Biochemist: This site on fumarylacetoacetate hydrolase from Sphingomonadaceae mixes greasy side chains with charged ones. How does a minibinder cover the first without stranding the second away from water?

The target: MTNYALSVVESGGRPVVALETGGAFYDLSKAAPDLQVDASGGILSLLQNWDRSTTILDDIAASLAGCDQAALPKPDDGAFQRLVTHPSKLIFAGLNYYDHLRIDLGITDFDKESLDPLLFLKHQGAQAASGQELAFPIQTQQLDWEVELVVIFGKSGRAIPRAEAMNYIAGYAVGVDLSARDWQNSKRHMREFDLFAGKAFDGASPVGPLFVPAQFVDSSNLGMKLWVNGELKQDSNSDQMIWSIPELIEWISRHMTIEPGDMLFTGSPAGVGLISGTYLKPGDEVRAEIAGLGILTTRLSS

The starting binder: MEEEEGEEGDFSADFMEMIFFFKYLKNKFKNLKENGGDKEEIRKLLKLAKRNRKRFKKLFDKEKREEFEELIKEIEEYL

Structure prediction before any mutation:
């Protein structure tokens, strides 16, 4: 079986959906014209019929080695675009890593059965591409990083039983949940706390550059690392997740319809800047890596 | 305005984390009492609560701070 990923890259002044395999990138509209990806909204259109899309993608990936007509130049960082142009929603789990509870709060025997997961939303405009230069958020002195495993859905559902939850996942990507801690935790808020203020700004949620189909990923055991200007800040594994991806999907879908293209950020491990009192500055570069999913680059303007 | 630089080594947490922490303490103490009152585990819980006293005072209003101190007192009196 030939492993592959999807991406969106600029070529010829426009976004192109690319199939990546073996480090090479191929224009999917040329390699698989039956998918009609250019006419139907990019990766989102593939996700809307994901079972059919994977049948075609699997066949094409096996035959693309050496295909000159579909080959794209290797993208530089600036060429990557947003993976899903208009997801219905970005869903986030908070406080979802055992190592964060243990290291940061001293909790070593947490019993999750006494609680429900903590979830919040960001608007779809928070999504940013890998390598995109992001305007540094005005007036924050406490901009923070969070590497997160991102689930991207390919099937619509409501009230999804835990045992069926994995059937709704199209694939995975690397994500970063940027957080302005001073805005989130300002004493000017009525309850001295507001997730909208701290997390819901444009560009707050970089995702990508690769979308990796679920069949190539064991989401329960992925190394997760994040660097700021080359200094390692987070080093953990998705096996530290408290509420599993099926448990999160079951809970979420009890409240809302999951739709193709929706993204679920599944939480961040220990090592966020809040814990050490260190934060991002204008000009900083964040790199986040999840094993098998590639490296996401976030650049903050000067 | 001069910002006080943080001292390394202390746990730093935000309001959301300390709300979760307070709920964890209350539930754990309740469960320990209902399941035989293991004094070693209750002493560990008390130590953990006291270790986070400054964070709680920093992040919460007077009413919540009083609730937290009442929990600590209740744990001490149970022991």
């Amino acid at each position: 079986m030939t492993n592959y990923a999807l991406s969106v890259v600029e070529s010829g002044g426009r976004p192109v959906v690319a199939l990546e395999t073996g480090g090479a990138f191929y224009d999917l509209s040329k390699a698989a014209p039956d998918l009609q990806v250019d006419a139907s909204g990019g990766i989102l259109s593939l996700l809307q019929n994901w079972d059919r899309s994977t049948t075609i993608l699997d066949d094409i990936a096996a035959s693309l080695a050496g295909c000159d007509q579909a080959a794209l130049p290797k993208p530089d960082d600036g060429a990557f675009q947003r993976l899903v142009t208009h997801p219905s929603k970005l869903i986030f789990a908070g406080l979802n890593y055992y190592d964060h509870l243990r290291i940061d709060l001293g909790i070593t025997d947490f019993d999750k059965e006494s609680l429900d997961p903590l979830l919040f939303l960001k608007h779809q405009g928070a999504q940013a591409a890998s390598g995109q230069e992001l305007a540094f958020p005005i007036q924050t002195q406490q901009l923070d990083w969070e590497v997160e495993l991102v689930v991207i859905f390919g099937k619509s559902g409501r009230a999804i039983p835990r045992a069926e939850a994995m059937n709704y996942i199209a694939g995975y990507a690397v994500g970063v949940d940027l957080s302005a801690r001073d805005w989130q935790n300002s004493k000017r808020h009525m309850r001295e706390f507001d997730l909208f203020a701290g997390k819901a700004f444009d560009g707050a949620s970089p995702v990508g550059p690769l979308f990796v189909p679920a069949q190539f990923v064991d989401s329960s055991n992925l190394g997760m690392k994040l660097w700021v200007n080359g200094e390692l800040k987070q080093d953990s594994n998705s096996d530290q997740m408290i509420w599993s991806i099926p448990e999160l999907i079951e809970w979420i879908s009890r409240h809302m319809t999951i739709e193709p293209g929706d993204m679920l950020f599944t939480g961040s491990p220990a090592g966020v800047g809040l814990i050490s009192g260190t934060y991002l500055k204008p000009g900083d570069e964040v790199r986040a890596e999840i094993a098998g999913l590639g490296i996401l680059t976030t650049r903050l303007s000067s | 305005m001069e910002e006080e630089e943080g001292e390394e080594g202390d746990f730093s947490a935000d309001f959301m984390e300390m709300i979760f922490f307070f709920k964890y303490l209350k539930n754990k103490f309740k469960n320990l009492k209902e399941n035989g009152g293991d004094k070693e585990e209750i002493r560990k819980l008390l130590k953990l609560a006291k270790r986070n006293r400054k964070r709680f005072k920093k992040l919460f209003d007077k009413e919540k701070r009083e609730e937290f101190e009442e929990l600590i007192k209740e744990i001490e009196e149970y022991l």

Structural biologist: Substitutions let us probe that, each candidate being compared with the reference, the best design so far. Structures and effects alike are computed predictions, with no binding measurements behind them. Residues numbered up to 79 are the binder's; higher numbers are the target's.

Biochemist: Take E17L with Y24W, in the binder's first helix. Glu17 touches Leu95 and Leu105 and hydrogen-bonds to His100; Tyr24 lies against Ile107 and hydrogen-bonds to Asp109.

Structural biologist: Computed binding goes down, and no reliable pose emerges. Losing either hydrogen bond could matter, but the two effects cannot be separated.

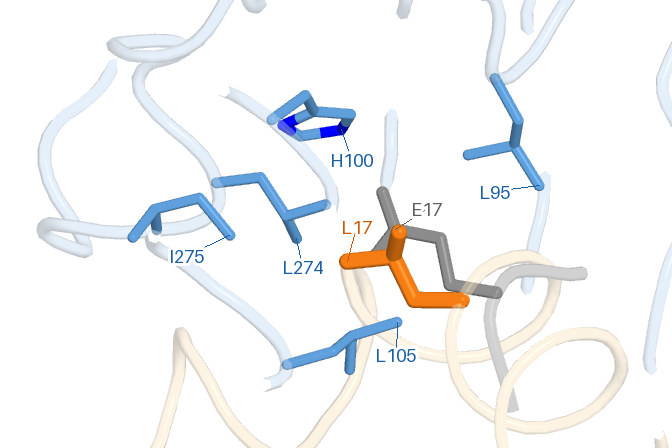
E17L near the target's Leu95, His100 and Leu105, with the old side chain gray, the new one orange and target residues blue. Dashes in these pictures mark polar contacts in a single prediction; a bond that most other predictions lack is treated as absent in the text.

Biochemist: What about M16E? Met16, on that helix, rests against Leu118 and Phe193.

Structural biologist: Computed binding holds about level. Glutamate keeps both contacts, the pose shifts, and Asp14 gains a salt bridge to Arg181, perhaps offsetting the cost of a charge among hydrophobic groups.

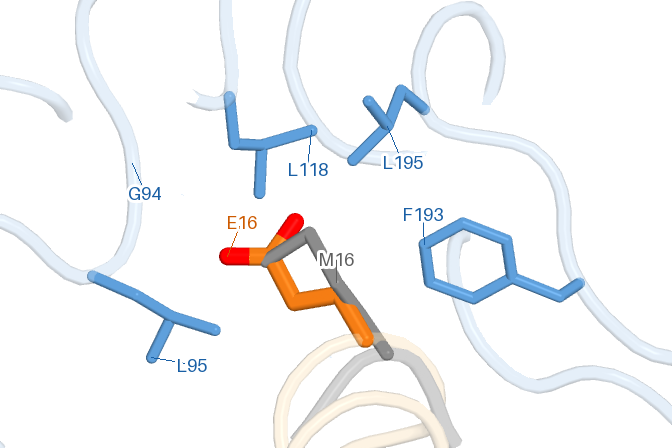
M16E beside the target's Leu118, Phe193 and Leu195.

Biochemist: And I19F? Ile19, also in the first helix, has no consistent target contact.

Structural biologist: There is little change in computed binding. The ring finds no steady partner either, although the pose moves and Arg55 hydrogen-bonds to the backbone of Asp104.

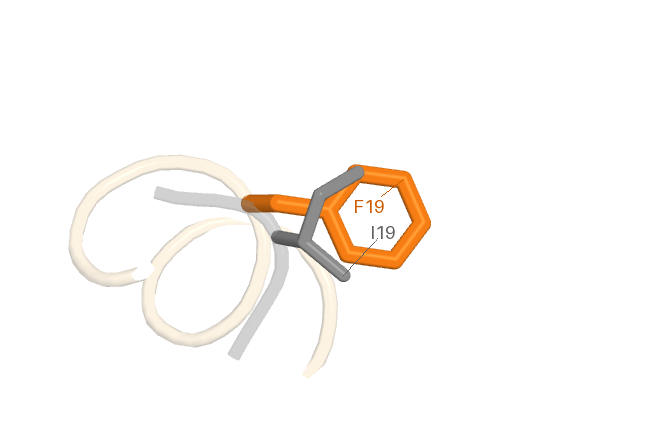
I19F, with no target residue near enough to draw.

Biochemist: In the loop before that helix, Asp14 hydrogen-bonds to Gln184 and touches Leu274. What does D14F do?

Structural biologist: It sends computed binding down, leaving the binder's placement uncertain. A bulky ring probably cannot replace the carboxylate as a partner for Gln184.

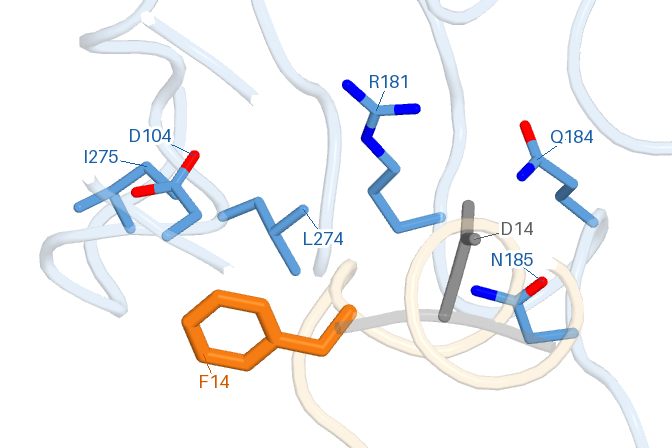
D14F near the target's Arg181, Gln184 and Leu274.

Biochemist: Leu48, in the second helix, sits against Gly106. How does L48F fare?

Structural biologist: Computed binding goes down, without a trustworthy pose. Glycine lets a neighbor come right up to the backbone, so there may be no room for a ring.

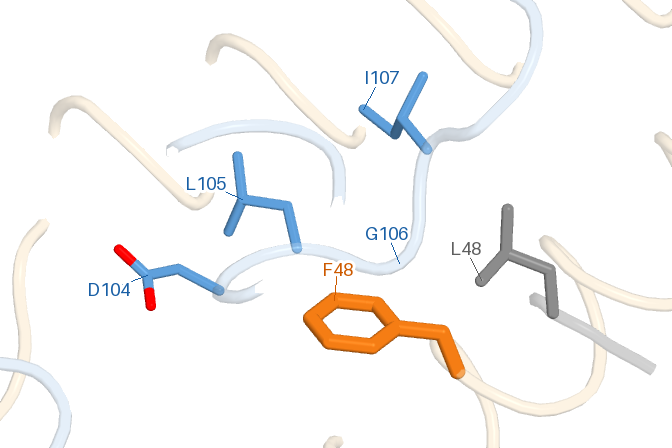
L48F beside the target's Leu105 and Gly106.

Biochemist: Suppose we take E17N alone, replacing the glutamate that meets Leu95, Leu105 and His100.

Structural biologist: Down goes computed binding, and the arrangement is unresolved. Asparagine may be too short to reach His100 and too polar for the leucines.

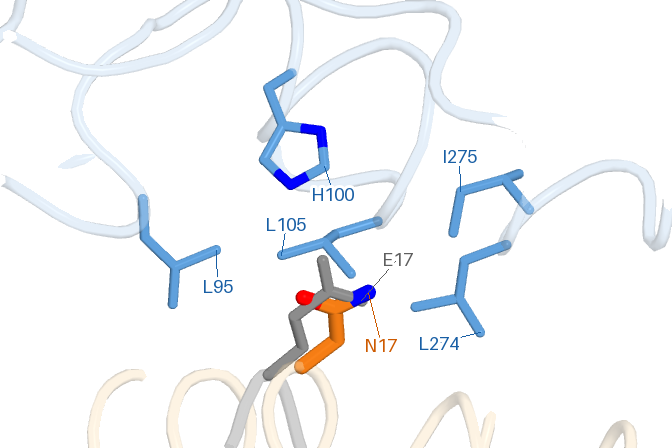
E17N among the target's Leu95, His100 and Leu105.

Biochemist: What of F11K? Phe11 is a loop residue with no lasting hold on the target.

Structural biologist: Computed binding goes up, making this the reference. Lys11 lies against Ile275, presumably using its hydrocarbon stem. The pose shifts, Ser12 forms a backbone-to-backbone hydrogen bond with Ile275, and Glu8 meets Leu105 and Gly106, so the benefit may come from reseating the whole loop.

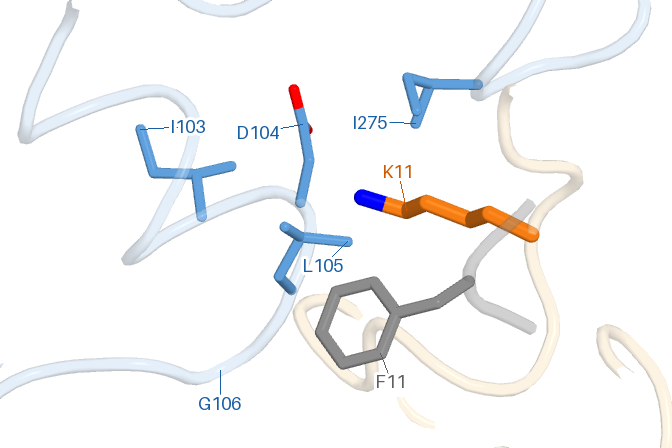
F11K with the target's Leu105, Gly106 and Ile275.

Biochemist: Phe20, in the first helix, is surrounded by Leu95, Leu101, Leu105, Ile107, Phe110 and Leu115. What happens with F20I?

Structural biologist: Computed binding goes down. Isoleucine only grazes Leu95 and Phe110, and the Glu8 contacts and Lys23's contact with Leu115 disappear. Tyr24 and Lys28 settle against Asp109, but that apparently cannot compensate for an underfilled pocket.

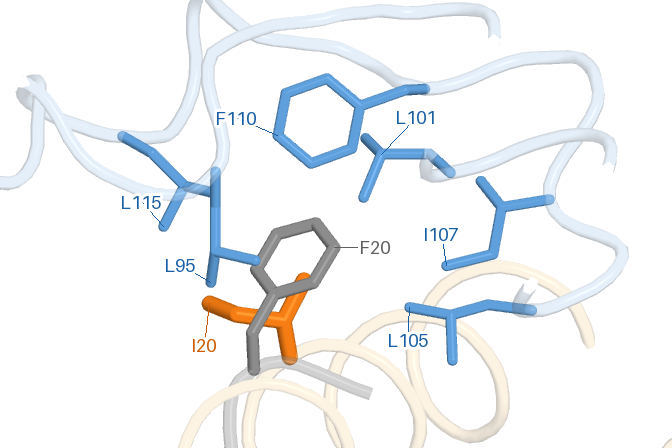
F20I amid the target's Leu95, Leu101, Leu105, Ile107, Phe110 and Leu115.

Biochemist: And L48I, swapping the leucine against Gly106 for its isomer?

Structural biologist: Computed binding goes down sharply. Ile48 merely brushes Leu105 and Gly106, while the loop loses its Glu8 contacts and Ser12's backbone bond. Together with the phenylalanine result, this suggests that shape matters here beyond greasiness.

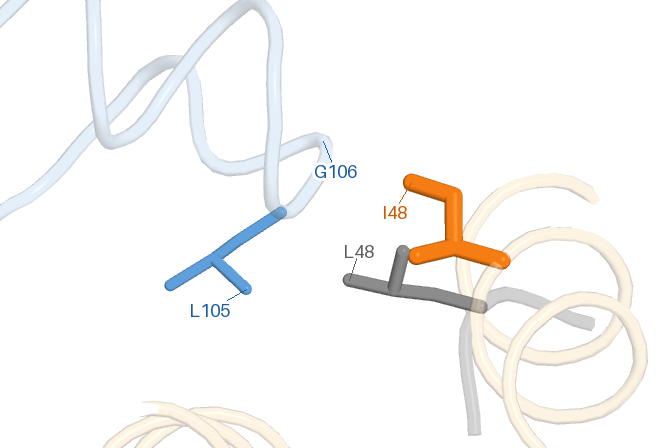
L48I next to the target's Leu105 and Gly106.

Biochemist: Consider E17M. Glu17 still has its two leucine contacts and its bond to His100.

Structural biologist: Computed binding goes up by a wide margin, and this becomes the reference, retaining Lys11. Met17 nestles against Leu105 and Ile275, Phe21 reaches Leu105, and Ser12 hydrogen-bonds to the backbone of Leu274. A long, flexible, uncharged chain probably suits these greasy surroundings better than glutamate or asparagine. The leucine candidate also changed Tyr24, so it says little about this position.

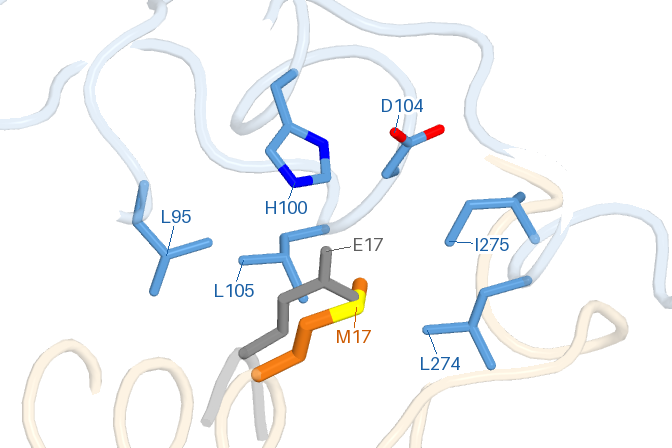
E17M near the target's His100, Leu105 and Ile275.

Biochemist: Ser12 now ties the loop to the backbones of Leu274 and Ile275. How about S12D?

Structural biologist: Computed binding is essentially unchanged, so serine stays. Asp12 touches Leu274 without either hydrogen bond, and Asp14 loses a contact with Asn185. The contacts don't explain why this costs so little.

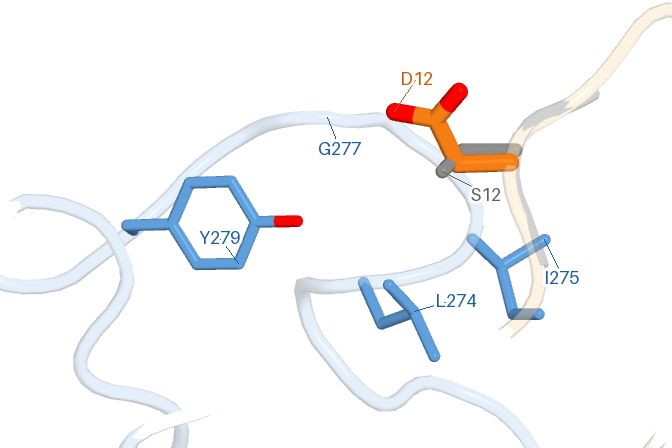
S12D beside the target's Leu274 and Ile275.

Biochemist: Phe15, early in the first helix, leans on Glu192 and Phe193. What follows from F15K?

Structural biologist: Computed binding goes down steeply. Lysine touches Asn185 and gives Glu192 a salt bridge and a hydrogen bond to its backbone, but leaves Phe193. Met16 loses Leu195, and Glu8 loses Asp104 and Leu105. In this candidate, the polar gains seem not to repay the lost packing.

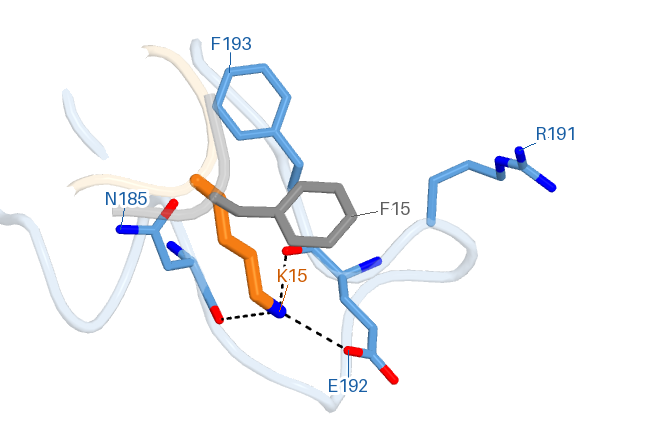
F15K with the target's Asn185, Glu192 and Phe193.

Biochemist: What does K11H do to the loop lysine resting on Ile275?

Structural biologist: It takes computed binding down. Histidine scarcely reaches Ile275, Glu8 leaves Asp104 and Leu105, and Ser12 loses its bond to Leu274, though Asp14 pairs with Arg181. Like the original phenylalanine, a ring may fit here less well than a flexible chain.

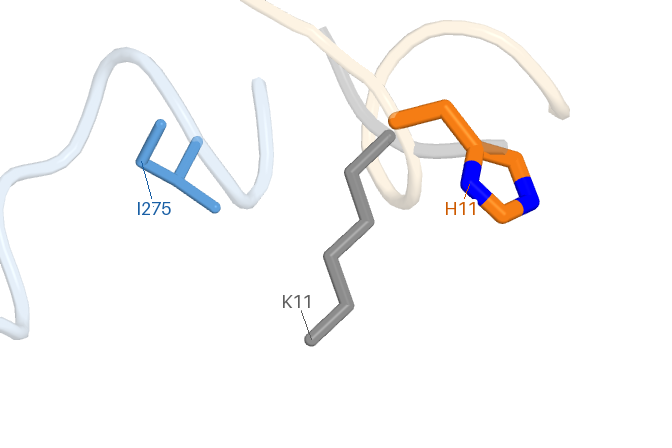
K11H next to the target's Ile275.

Biochemist: Take M16L with Y24R. Met16 contacts Leu118 and Leu195, while Tyr24 touches Ile107 and bonds to Asp109.

Structural biologist: Computed binding goes a long way down, with no dependable docking geometry. Both candidates that replace Tyr24 fare poorly, hinting that it matters, but each carries another substitution.

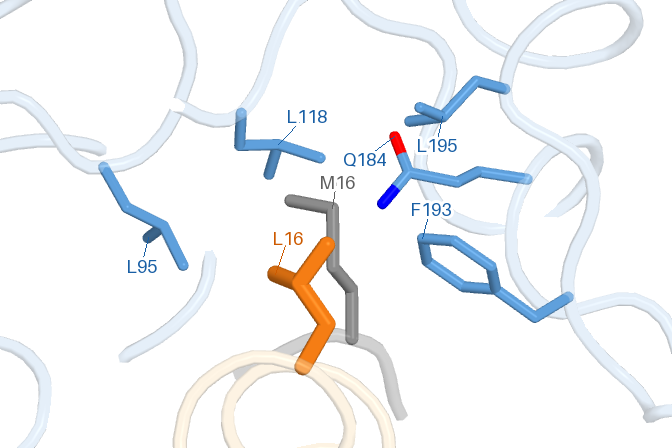
M16L near the target's Leu118, Phe193 and Leu195.

Biochemist: Farther along that helix, Lys28 forms a salt bridge with Asp109. And K28Y?

Structural biologist: Computed binding goes down heavily, and the binder cannot be placed with confidence. Tyrosine has no positive charge, so the lost pairing is a likely cause.

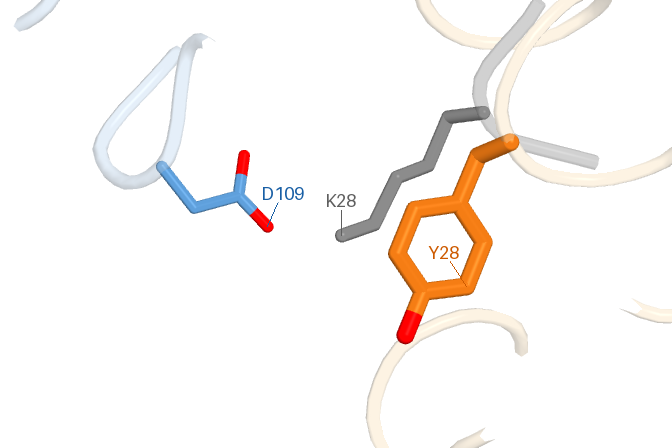
K28Y laid onto the reference's pose, beside the target's Asp109.

Biochemist: What about F15K with N31K? Phe15 lies on Glu192 and Phe193; Asn31, on the same helix, makes no regular contact.

Structural biologist: Computed binding goes up, and both substitutions enter the reference. Lys31 forms a salt bridge with Asp111. Lys15 hydrogen-bonds with Asn185 and the backbone of Glu192, this time keeping contact with Phe193. Met16 and Ile19 also reach Phe193, and Ile19 touches Glu192. Since F15K alone does badly on the same reference, adding Lys31 makes the difference, perhaps by steadying the helix's far end. Without N31K alone, we cannot tell whether Lys15 helps.

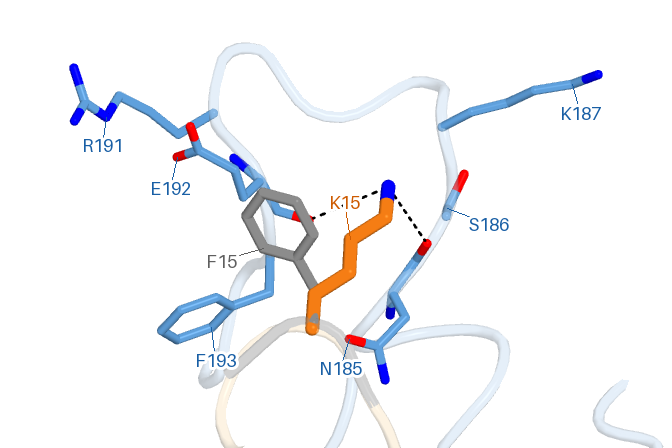
F15K among the target's Asn185, Glu192 and Phe193.

Biochemist: Which design is best overall?

Structural biologist: That one, carrying F11K, F15K, E17M and N31K. Its computed binding is far above the start's, and its interface is confidently predicted.

Its sequence: MEEEEGEEGDKSADKMMMIFFFKYLKNKFKKLKENGGDKEEIRKLLKLAKRNRKRFKKLFDKEKREEFEELIKEIEEYL

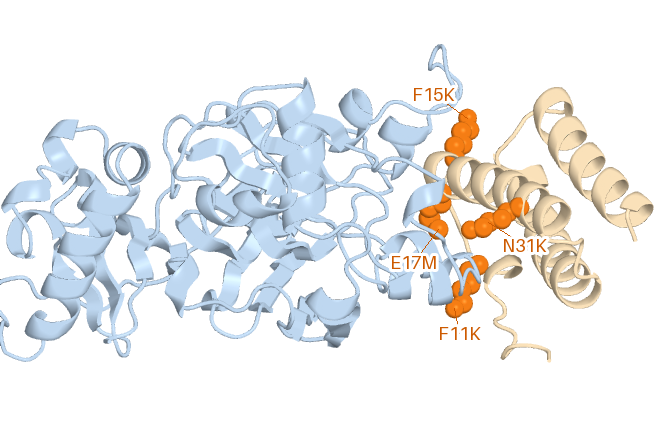
The final complex, with the target pale blue, the binder pale orange and side chains that differ from the start as orange spheres.

Biochemist: So what does this target want from a binder?

Structural biologist: The predictions favor a hydrophobic center: a large aromatic at binder position 20, methionine at 17 against Leu105 and Ile275, and leucine at 48 over Gly106. Around it they favor polar partners: Asp14 for Gln184, Lys28 for Asp109, Lys31 for Asp111 and, less certainly, Tyr24 for Ile107 and Asp109. Position 11 prefers lysine's flexible stem against Ile275, while 12, 16 and 19 each tolerate the one substitution made there alone.

They argue against rings at 11, 14, 28 and 48, isoleucine at 20 or 48, asparagine at 17, and lysine at 15 without Lys31.